# A helical minibinder on a Paenibacillus nucleotidyl transferase domain

The starting design is a 67-residue minibinder that lays two helices against its target, a polymerase nucleotidyl transferase domain-containing protein from Paenibacillus.

Target sequence: MRSLKVADITTLSNNEKQAIILLKERLEQNFKLVKLIMFGSKARGDHNEHSDVDLMVLVEDPKTTEIREKLSELQFDVIMEQDAPLMSTIENYKNWLEEKDISLPFKDNIESEGVEIEI

Starting binder sequence: NRERRRRLEELMEEVRIERKEVKKKIKEIKKDGPLNPEEIAKLKELKELFKALLEIKRELFRALYSQ

Structure prediction before any mutation:
């Protein structure tokens, strides 16, 4: 999986880049952020004008109802503030590595097509 | 299979359209300045609907990516 700075991701608009930068800042302030992976059509390059920016958020925090709700609130705020089509999913990094409660095809597809965003 | 994938993609597009409409309604309420209690309650409902539509997208994606 390649790693890029947000500025170097050519499938993103300037608005989408700014939204990811803001989201990353908010994630760092609220979670023990380990990795941020862009996947889906923007990572593959087969996107259209309506495509979401799909993001996998890997954190050291335990995956609990409170953590999912906290992400939902942050994501909602960034989407509205930046008017950007962000779509984020959160997983615990240890569970991701150990494949605990993680669909193997889901993980494998994300890692195969994904672009790690440099933190 | 191809038909299941096509149906999942159609559902994701329908969910995307609905998310866009909900976002539009949220923006319309917020543009008029200070909110009265009815508008505050409506925003809370719309916010929860938007978050639910995001969760539906996550589940559709998991189904799509599990093939």
């Amino acid at each position: 999986m390649r790693s890029l700075k947000v500025a170097d991701i050519t499938t993103l608009s300037n608005n989408e880049k700014q939204a990811i930068i803001l989201l990353k800042e908010r994630l760092e302030q609220n979670f023990k952020l380990v990795k941020l992976i862009m996947f889906g059509s923007k990572a593959r390059g087969d996107h259209n004008e309506h495509s979401d920016v799909d993001l996998m958020v890997l954190v050291e925090d335990p995956k609990t109802t409170e953590i999912r709700e906290k992400l939902s609130e942050l994501q909602f705020d960034v989407i509205m503030e930046q008017d950007a089509p962000l779509m984020s999913t959160i997983e615990n990094y240890k569970n991701w590595l150990e494949e605990k409660d993680i669909s193997l095809p889901f993980k494998d597809n994300i890692e195969s097509e994904g672009v790690e965003i440099e933190i | 299979n191809r038909e299941r994938r096509r149906r999942l993609e159609e559902l994701m597009e329908e969910v995307r359209i609905e998310r866009k409409e909900v976002k539009k309604k949220i923006k319309e309420i917020k543009k008029d300045g200070p909110l009265n209690p009815e508008e505050i309650a409506k925003l809370k409902e719309l916010k929860e609907l938007f978050k639910a539509l995001l969760e539906i997208k996550r589940e559709l994606f998991r189904a799509l990516y599990s093939q």

The binder's first helix pairs basic side chains with the target's D52 and D83. Its second runs along the target helix bearing F76 and I79, crosses a strand at target M87 and T89, and ends beside target F39 and F106. Every statement about binding rests on a prediction, with structures and outcomes alike computed rather than measured.

Each trial alters the best design so far, called the reference. Residues belong to the binder unless marked as the target's.

## The second helix and the target's strands

The first trial is F50M+R58E+F61I, after which predicted affinity stands above that of the starting design. R58 reached target Q75 and the backbone of target S88; E58 instead forms a salt bridge with target R68 and a hydrogen bond to target T89. M50 keeps only target F76 of its three former partners, while I61 stays on target F39 and leaves target D54. Offering an acid to a nearby arginine may account for the gain, though no substitution is tested alone. All three are carried forward.

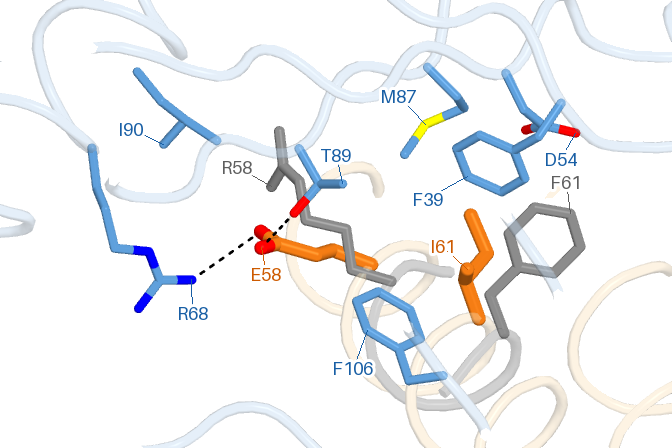
R58E+F61I near target F39, D54, R68 and T89, with old side chains in gray, new ones in orange and target residues in blue. The close-ups each come from a single predicted structure, whose polar contacts are dashed; the text goes by what most predictions agree on, which may be fewer bonds.

What K51Y+Y65R+S66M produces is far weaker predicted binding. In the reference, Y65 nestles among target F39, F106 and I110 and hydrogen-bonds to target R44 and E113. R65 pairs with that glutamate but leaves the isoleucine and brings a positive charge close to target R44, probably a poor exchange. Y51 trades salt bridges to target E69 and E73 for packing, and M66 loses the hydrogen bond to target S103. The reference is unchanged.

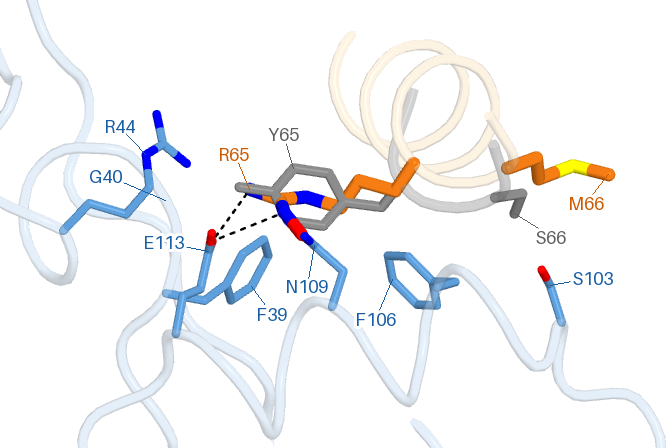
Y65R+S66M with target F39, R44, S103, F106 and E113.

R19E+R62S has little effect on predicted binding and is not kept. E19 faces target D52 with a like charge, but R16 takes over the salt bridge. S62 gives up polar links to target T89 and E91 while removing a positive charge from beside target K63. At both sites, the losses may be roughly compensated.

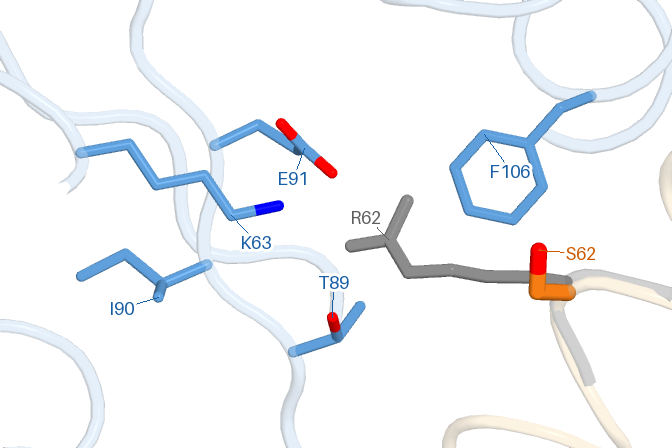
R62S beside target K63, T89, E91 and F106.

## The pocket at target F39 and the edge at target D83

With Y65W+Q67F in place, predicted binding falls, and the reference stands. Tryptophan preserves most of the tyrosine's packing but makes neither hydrogen bond to target R44 and E113, which suggests that this pocket rewards a polar tip as well as a ring. F67 finds no lasting partner where glutamine grazed the surface, and S66 loses its bond to target S103.

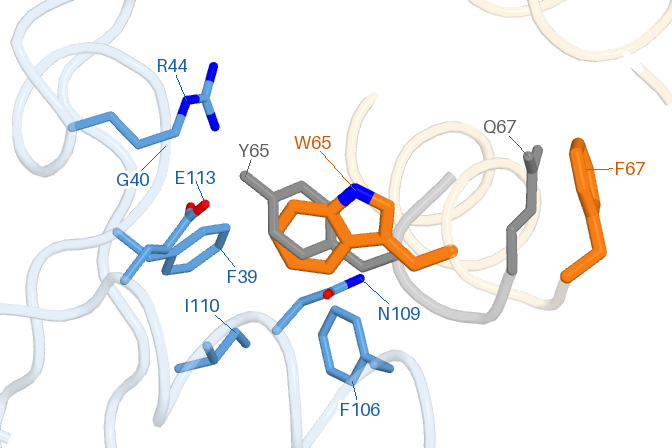
Y65W+Q67F with target F39, R44, F106, I110 and E113.

Predicted affinity after K27E+K47R+Y65N stands far below that of the reference, and the set is dropped. The binder cannot be placed reliably, so its new contacts are unknown. On chemical grounds, asparagine is too short to fill the tyrosine's place, and E27 reverses a charge that paired with target D83. R47 conserves the charge that faced target E73.

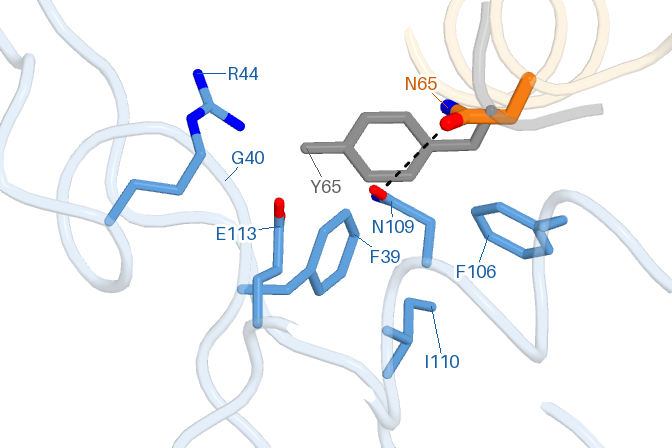
Y65N shown with target F39, R44, F106 and E113.

K23L+E58L yields weaker modelled binding and is also set aside. L23 touches target I79 in place of target M80 and cannot form the salt bridge to target D83. L58 still rests on target T89, but without the hydrogen bond or the bridge to target R68. Nearby, M50 leaves target F76 and K51 loses its pairing with target E73. The packing gained elsewhere seems too little to repay these losses.

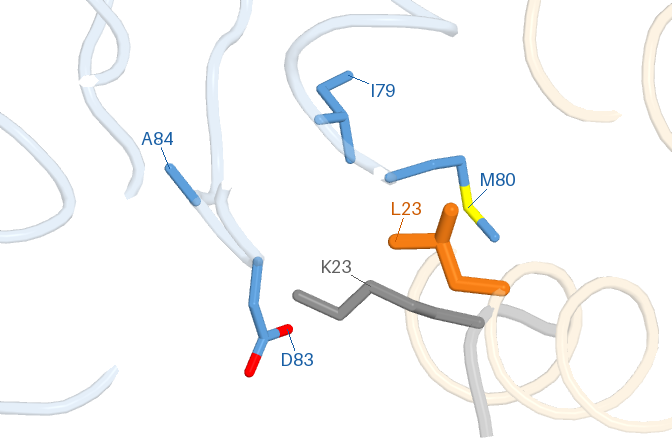
K23L beside target I79, M80, D83 and A84.

R19S+Y65H+Q67R greatly weakens predicted binding, so the reference holds. Histidine retains contact with target F39, F106 and N109 but loses target I110 and the tyrosine's hydrogen bonds. S19 no longer reaches target D52, K57 loses its bridge to target D54, and R67 only brushes target P105. A ring alone again appears insufficient at position 65, although the lost salt bridges may share the blame.

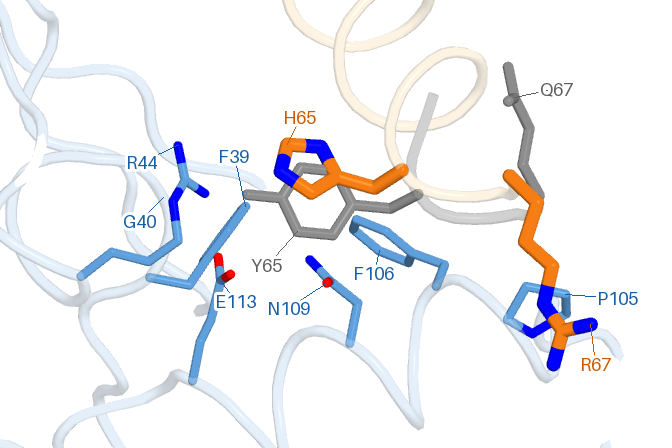
Y65H+Q67R with target F39, R44, P105, F106 and E113.

## From target F76 to target F106

With K51F+L54F+R62Y in place, predicted binding rises. F51 exchanges two salt bridges for packing against target S72, E73 and F76. F54 keeps the leucine's contacts with target Q75, I79 and M87 and adds target S72 and F76. Y62 stays on target F106, giving up the bridge to target E91 but relieving the like charge near target K63.

Exposed salt bridges compete with water, so covering the target's helix with two broad rings may be worth more than the lost ion pairs. The individual contributions cannot be separated, and all three substitutions enter the reference.

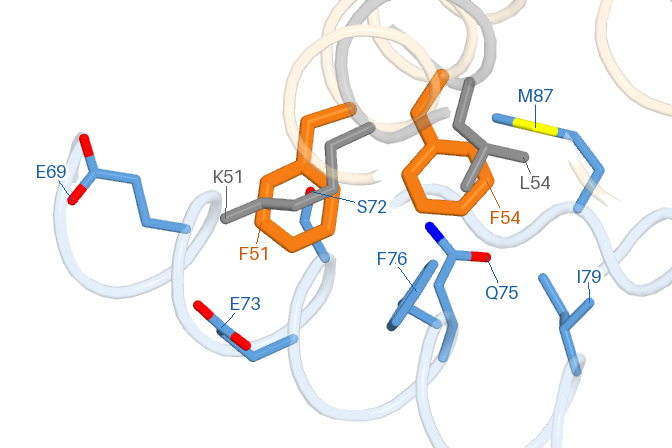
K51F+L54F against target S72, E73, Q75, F76, I79 and M87.

Computed affinity after K27L+Y65T stands below that of the new reference, and neither substitution is kept. Threonine retains only target F106 from the tyrosine's many partners, while L27 loses the salt bridge to target D83. An underfilled pocket is a likely cost.

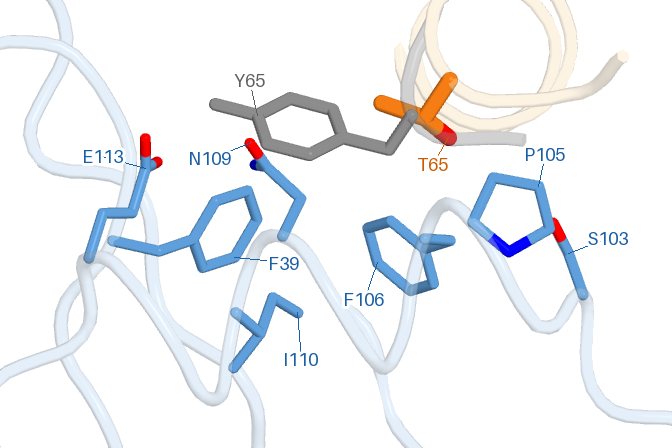
Y65T with target F39, F106, N109, I110 and E113.

What I26M+K47Y+E58Q produces is far weaker predicted binding, and the reference remains. The binder adopts a different pose. M26 loses the isoleucine's hold on target F76 and M80, Y47 lies on target F76 and I79 without a bridge to target E73, and Q58 meets target F106 instead of target R68 and T89. Because the whole binder moves, these contacts may be consequences of the shift as much as causes of the loss.

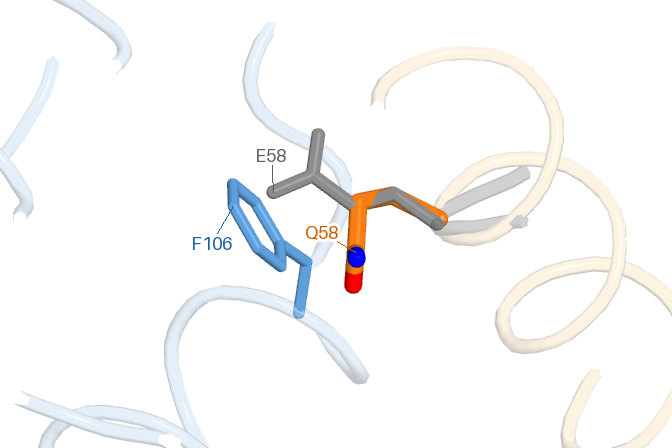
E58Q and target F106, with the old binder laid onto the new pose.

## The loop around target D52 and the middle of the interface

R16E+R19K improves predicted binding. K19 preserves the salt bridge to target D52 and adds a hydrogen bond to the backbone of target L86. Position 16 moves from target H50 to target S51 and D52, and its neighbours engage the same loop: E13 bonds to target N48, I17 rests on target H50, and K20 bonds to the backbone of target E49.

This broader contact plausibly outweighs both the placement of E16 near the acidic target D52 and D54 and the loss of E58's hydrogen bond to target T89. Charge matching alone would not anticipate the result. Both substitutions are carried forward.

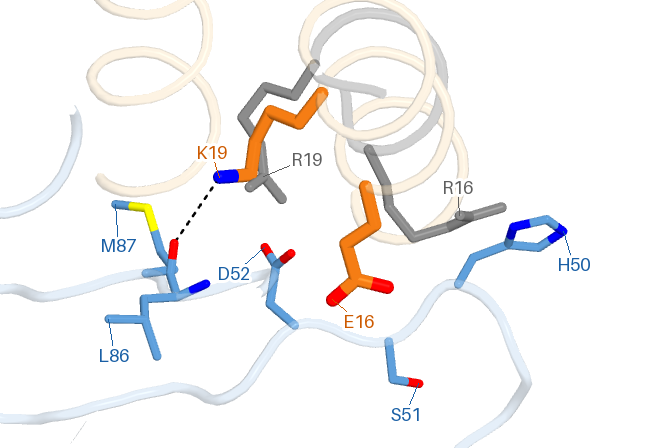
R16E+R19K beside target H50, S51, D52 and L86.

With K47D+F51P+I61Y in place, predicted binding falls sharply, and the set is discarded. No dependable pose emerges, leaving only chemical inference. Proline removes a ring from target F76 and tends to break helices, D47 puts an acid where lysine paired with target E73, and Y61 may crowd the space by target F39 and F106.

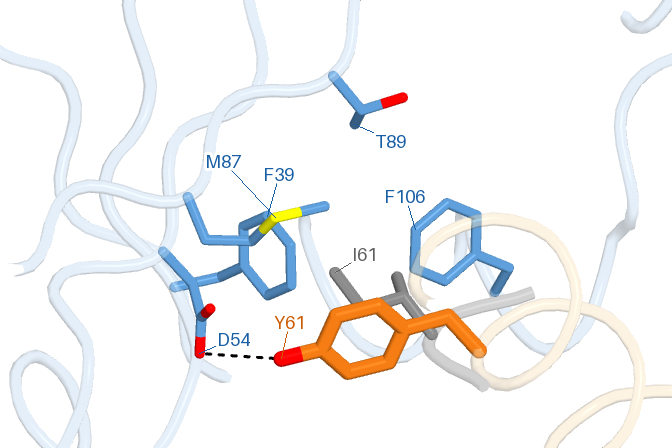
I61Y shown with target F39, D54, M87, T89 and F106.

Expected affinity after K57T+Q67L stands about level with that of the reference, which is retained. T57 keeps contact with target M87 but loses salt bridges to target D52 and D54, and L67 loses a backbone hydrogen bond to target N109. E16 gains a bond to the backbone of target D52. The lysine's bridges apparently bring little net benefit.

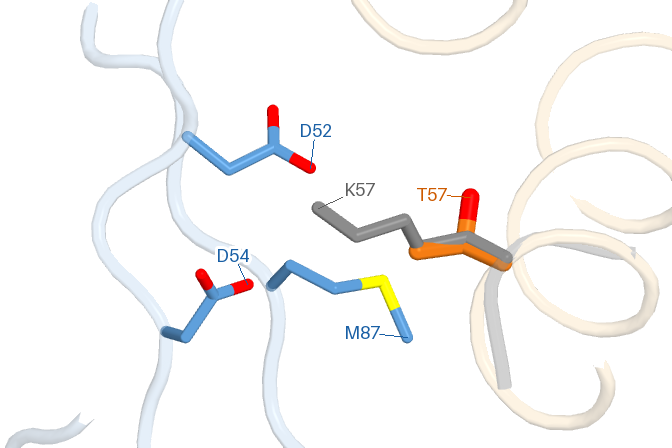
K57T beside target D52, D54 and M87.

K47H+E55Y+K57F gives much weaker modelled binding and is not adopted. The binder sits differently, with H47 on target F76 and I79, Y55 on target R68 and T89, and F57 without a steady partner. All three positions lose their salt bridges. Since the previous trial tolerates that loss at position 57, suspicion falls on positions 47 and 55, or on the bulk of F57.

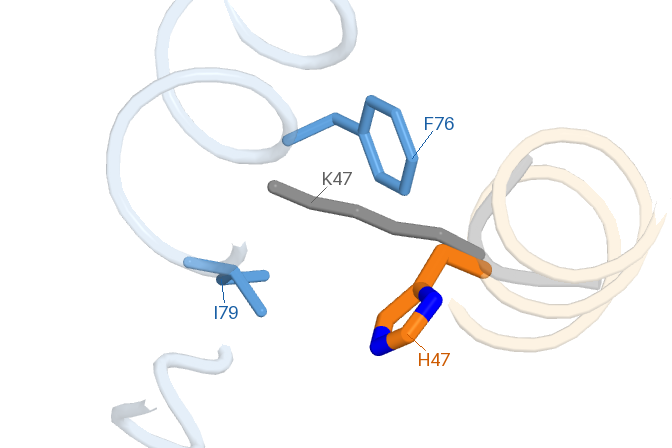
K47H near target F76 and I79, with the old binder laid onto the new pose.

## The first helix beside target M80 and D83

K23R+K27R+E58T has no appreciable effect on predicted binding, and the reference stays. Both arginines reproduce the lysines' packing and their salt bridges to target D83. T58 only skims target M87 and T89, and neither it nor E55 now pairs with target R68. Those bridges therefore seem dispensable here, which cautions against blaming the earlier losses with L58 and Q58 on the missing charge alone.

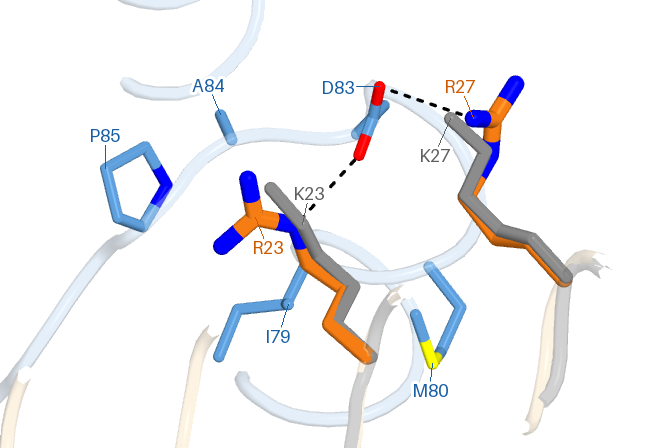
K23R+K27R beside target I79, M80 and D83.

With K20F+K27R+K57N in place, computed binding stays about level, and nothing is carried forward. F20 swaps a bond to the backbone of target E49 for packing on target H50. R27 keeps the bridge to target D83 and adds a bond to the backbone of target M80, while N57 gives up both salt bridges and F54 loses some packing. Small gains and losses may cancel.

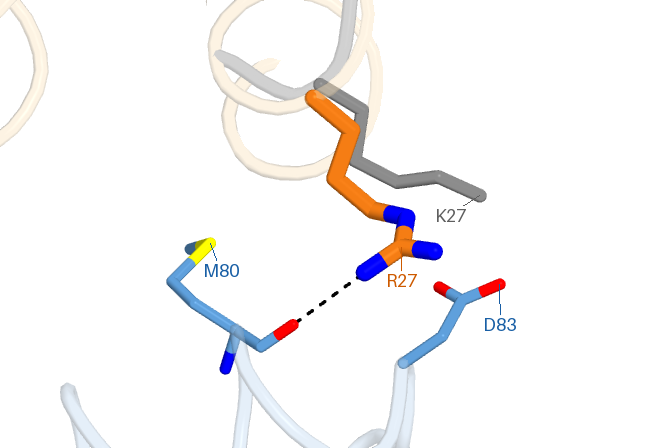
K27R with target M80 and D83.

Predicted affinity after E13M+K27L stands roughly level with that of the reference, which remains in place. M13 loses the hydrogen bond to target N48. L27 lies against target M80 and D83 without a salt bridge, while K23 adds packing on that aspartate. This tolerance of L27 points to Y65T as the likelier cause of the loss with K27L+Y65T.

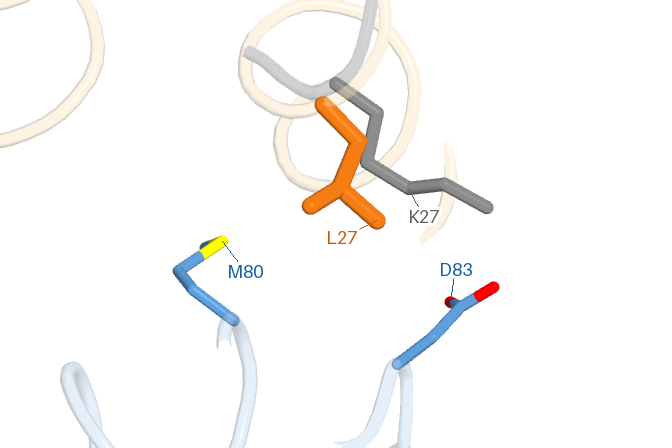
K27L with target M80 and D83.

## What the target asks of a binder

The best design is the reference established by R16E+R19K. It carries R16E+R19K+F50M+F51+F54 in the first helix and the near end of the second, where the two phenylalanines come from K51F+L54F, together with R58E+F61I+R62Y. It is predicted to bind far better than the starting design, with a confidently modelled interface.

Final binder sequence: NRERRRRLEELMEEVEIEKKEVKKKIKEIKKDGPLNPEEIAKLKELKELMFALFEIKEELIYALYSQ

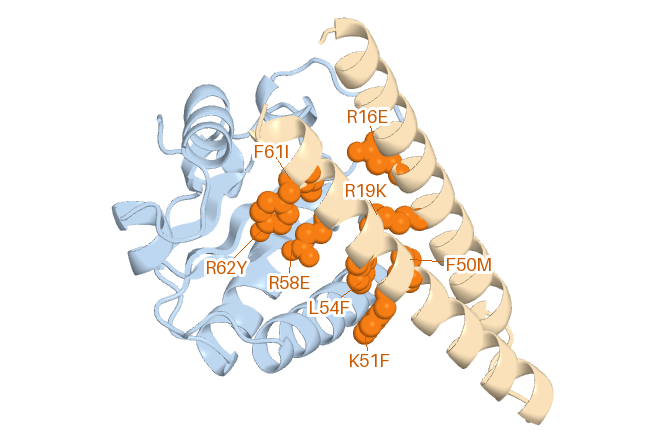
The final complex, with the target in pale blue, the binder in pale orange and side chains that differ from the start as orange spheres.

The predictions favor tyrosine at position 65, with its ring among target F39, F106 and I110 and hydrogen bonds to target R44 and E113. Every trial replacing it fares worse, though always alongside other substitutions. They also favor phenylalanines at 51 and 54 over the surface around target F76, flanked by I26, M50 and K47, with I61 and Y62 beside target F106. On the first helix, the favored combination is E16 with K19, which accompanies wider contact with the target loop from N48 to D52.

The other polar contacts appear more forgiving. Lysine or arginine serves at 23, and positions 13, 20, 27, 57, 58 and 67 each accept some change with little predicted effect. The models argue against disturbing Y65, placing proline within the second helix, and exchanging the charges at 23 and 58 together for leucines. Replacing K47 also deserves caution, since every set that does so shifts or loses the pose and is predicted to bind far more weakly.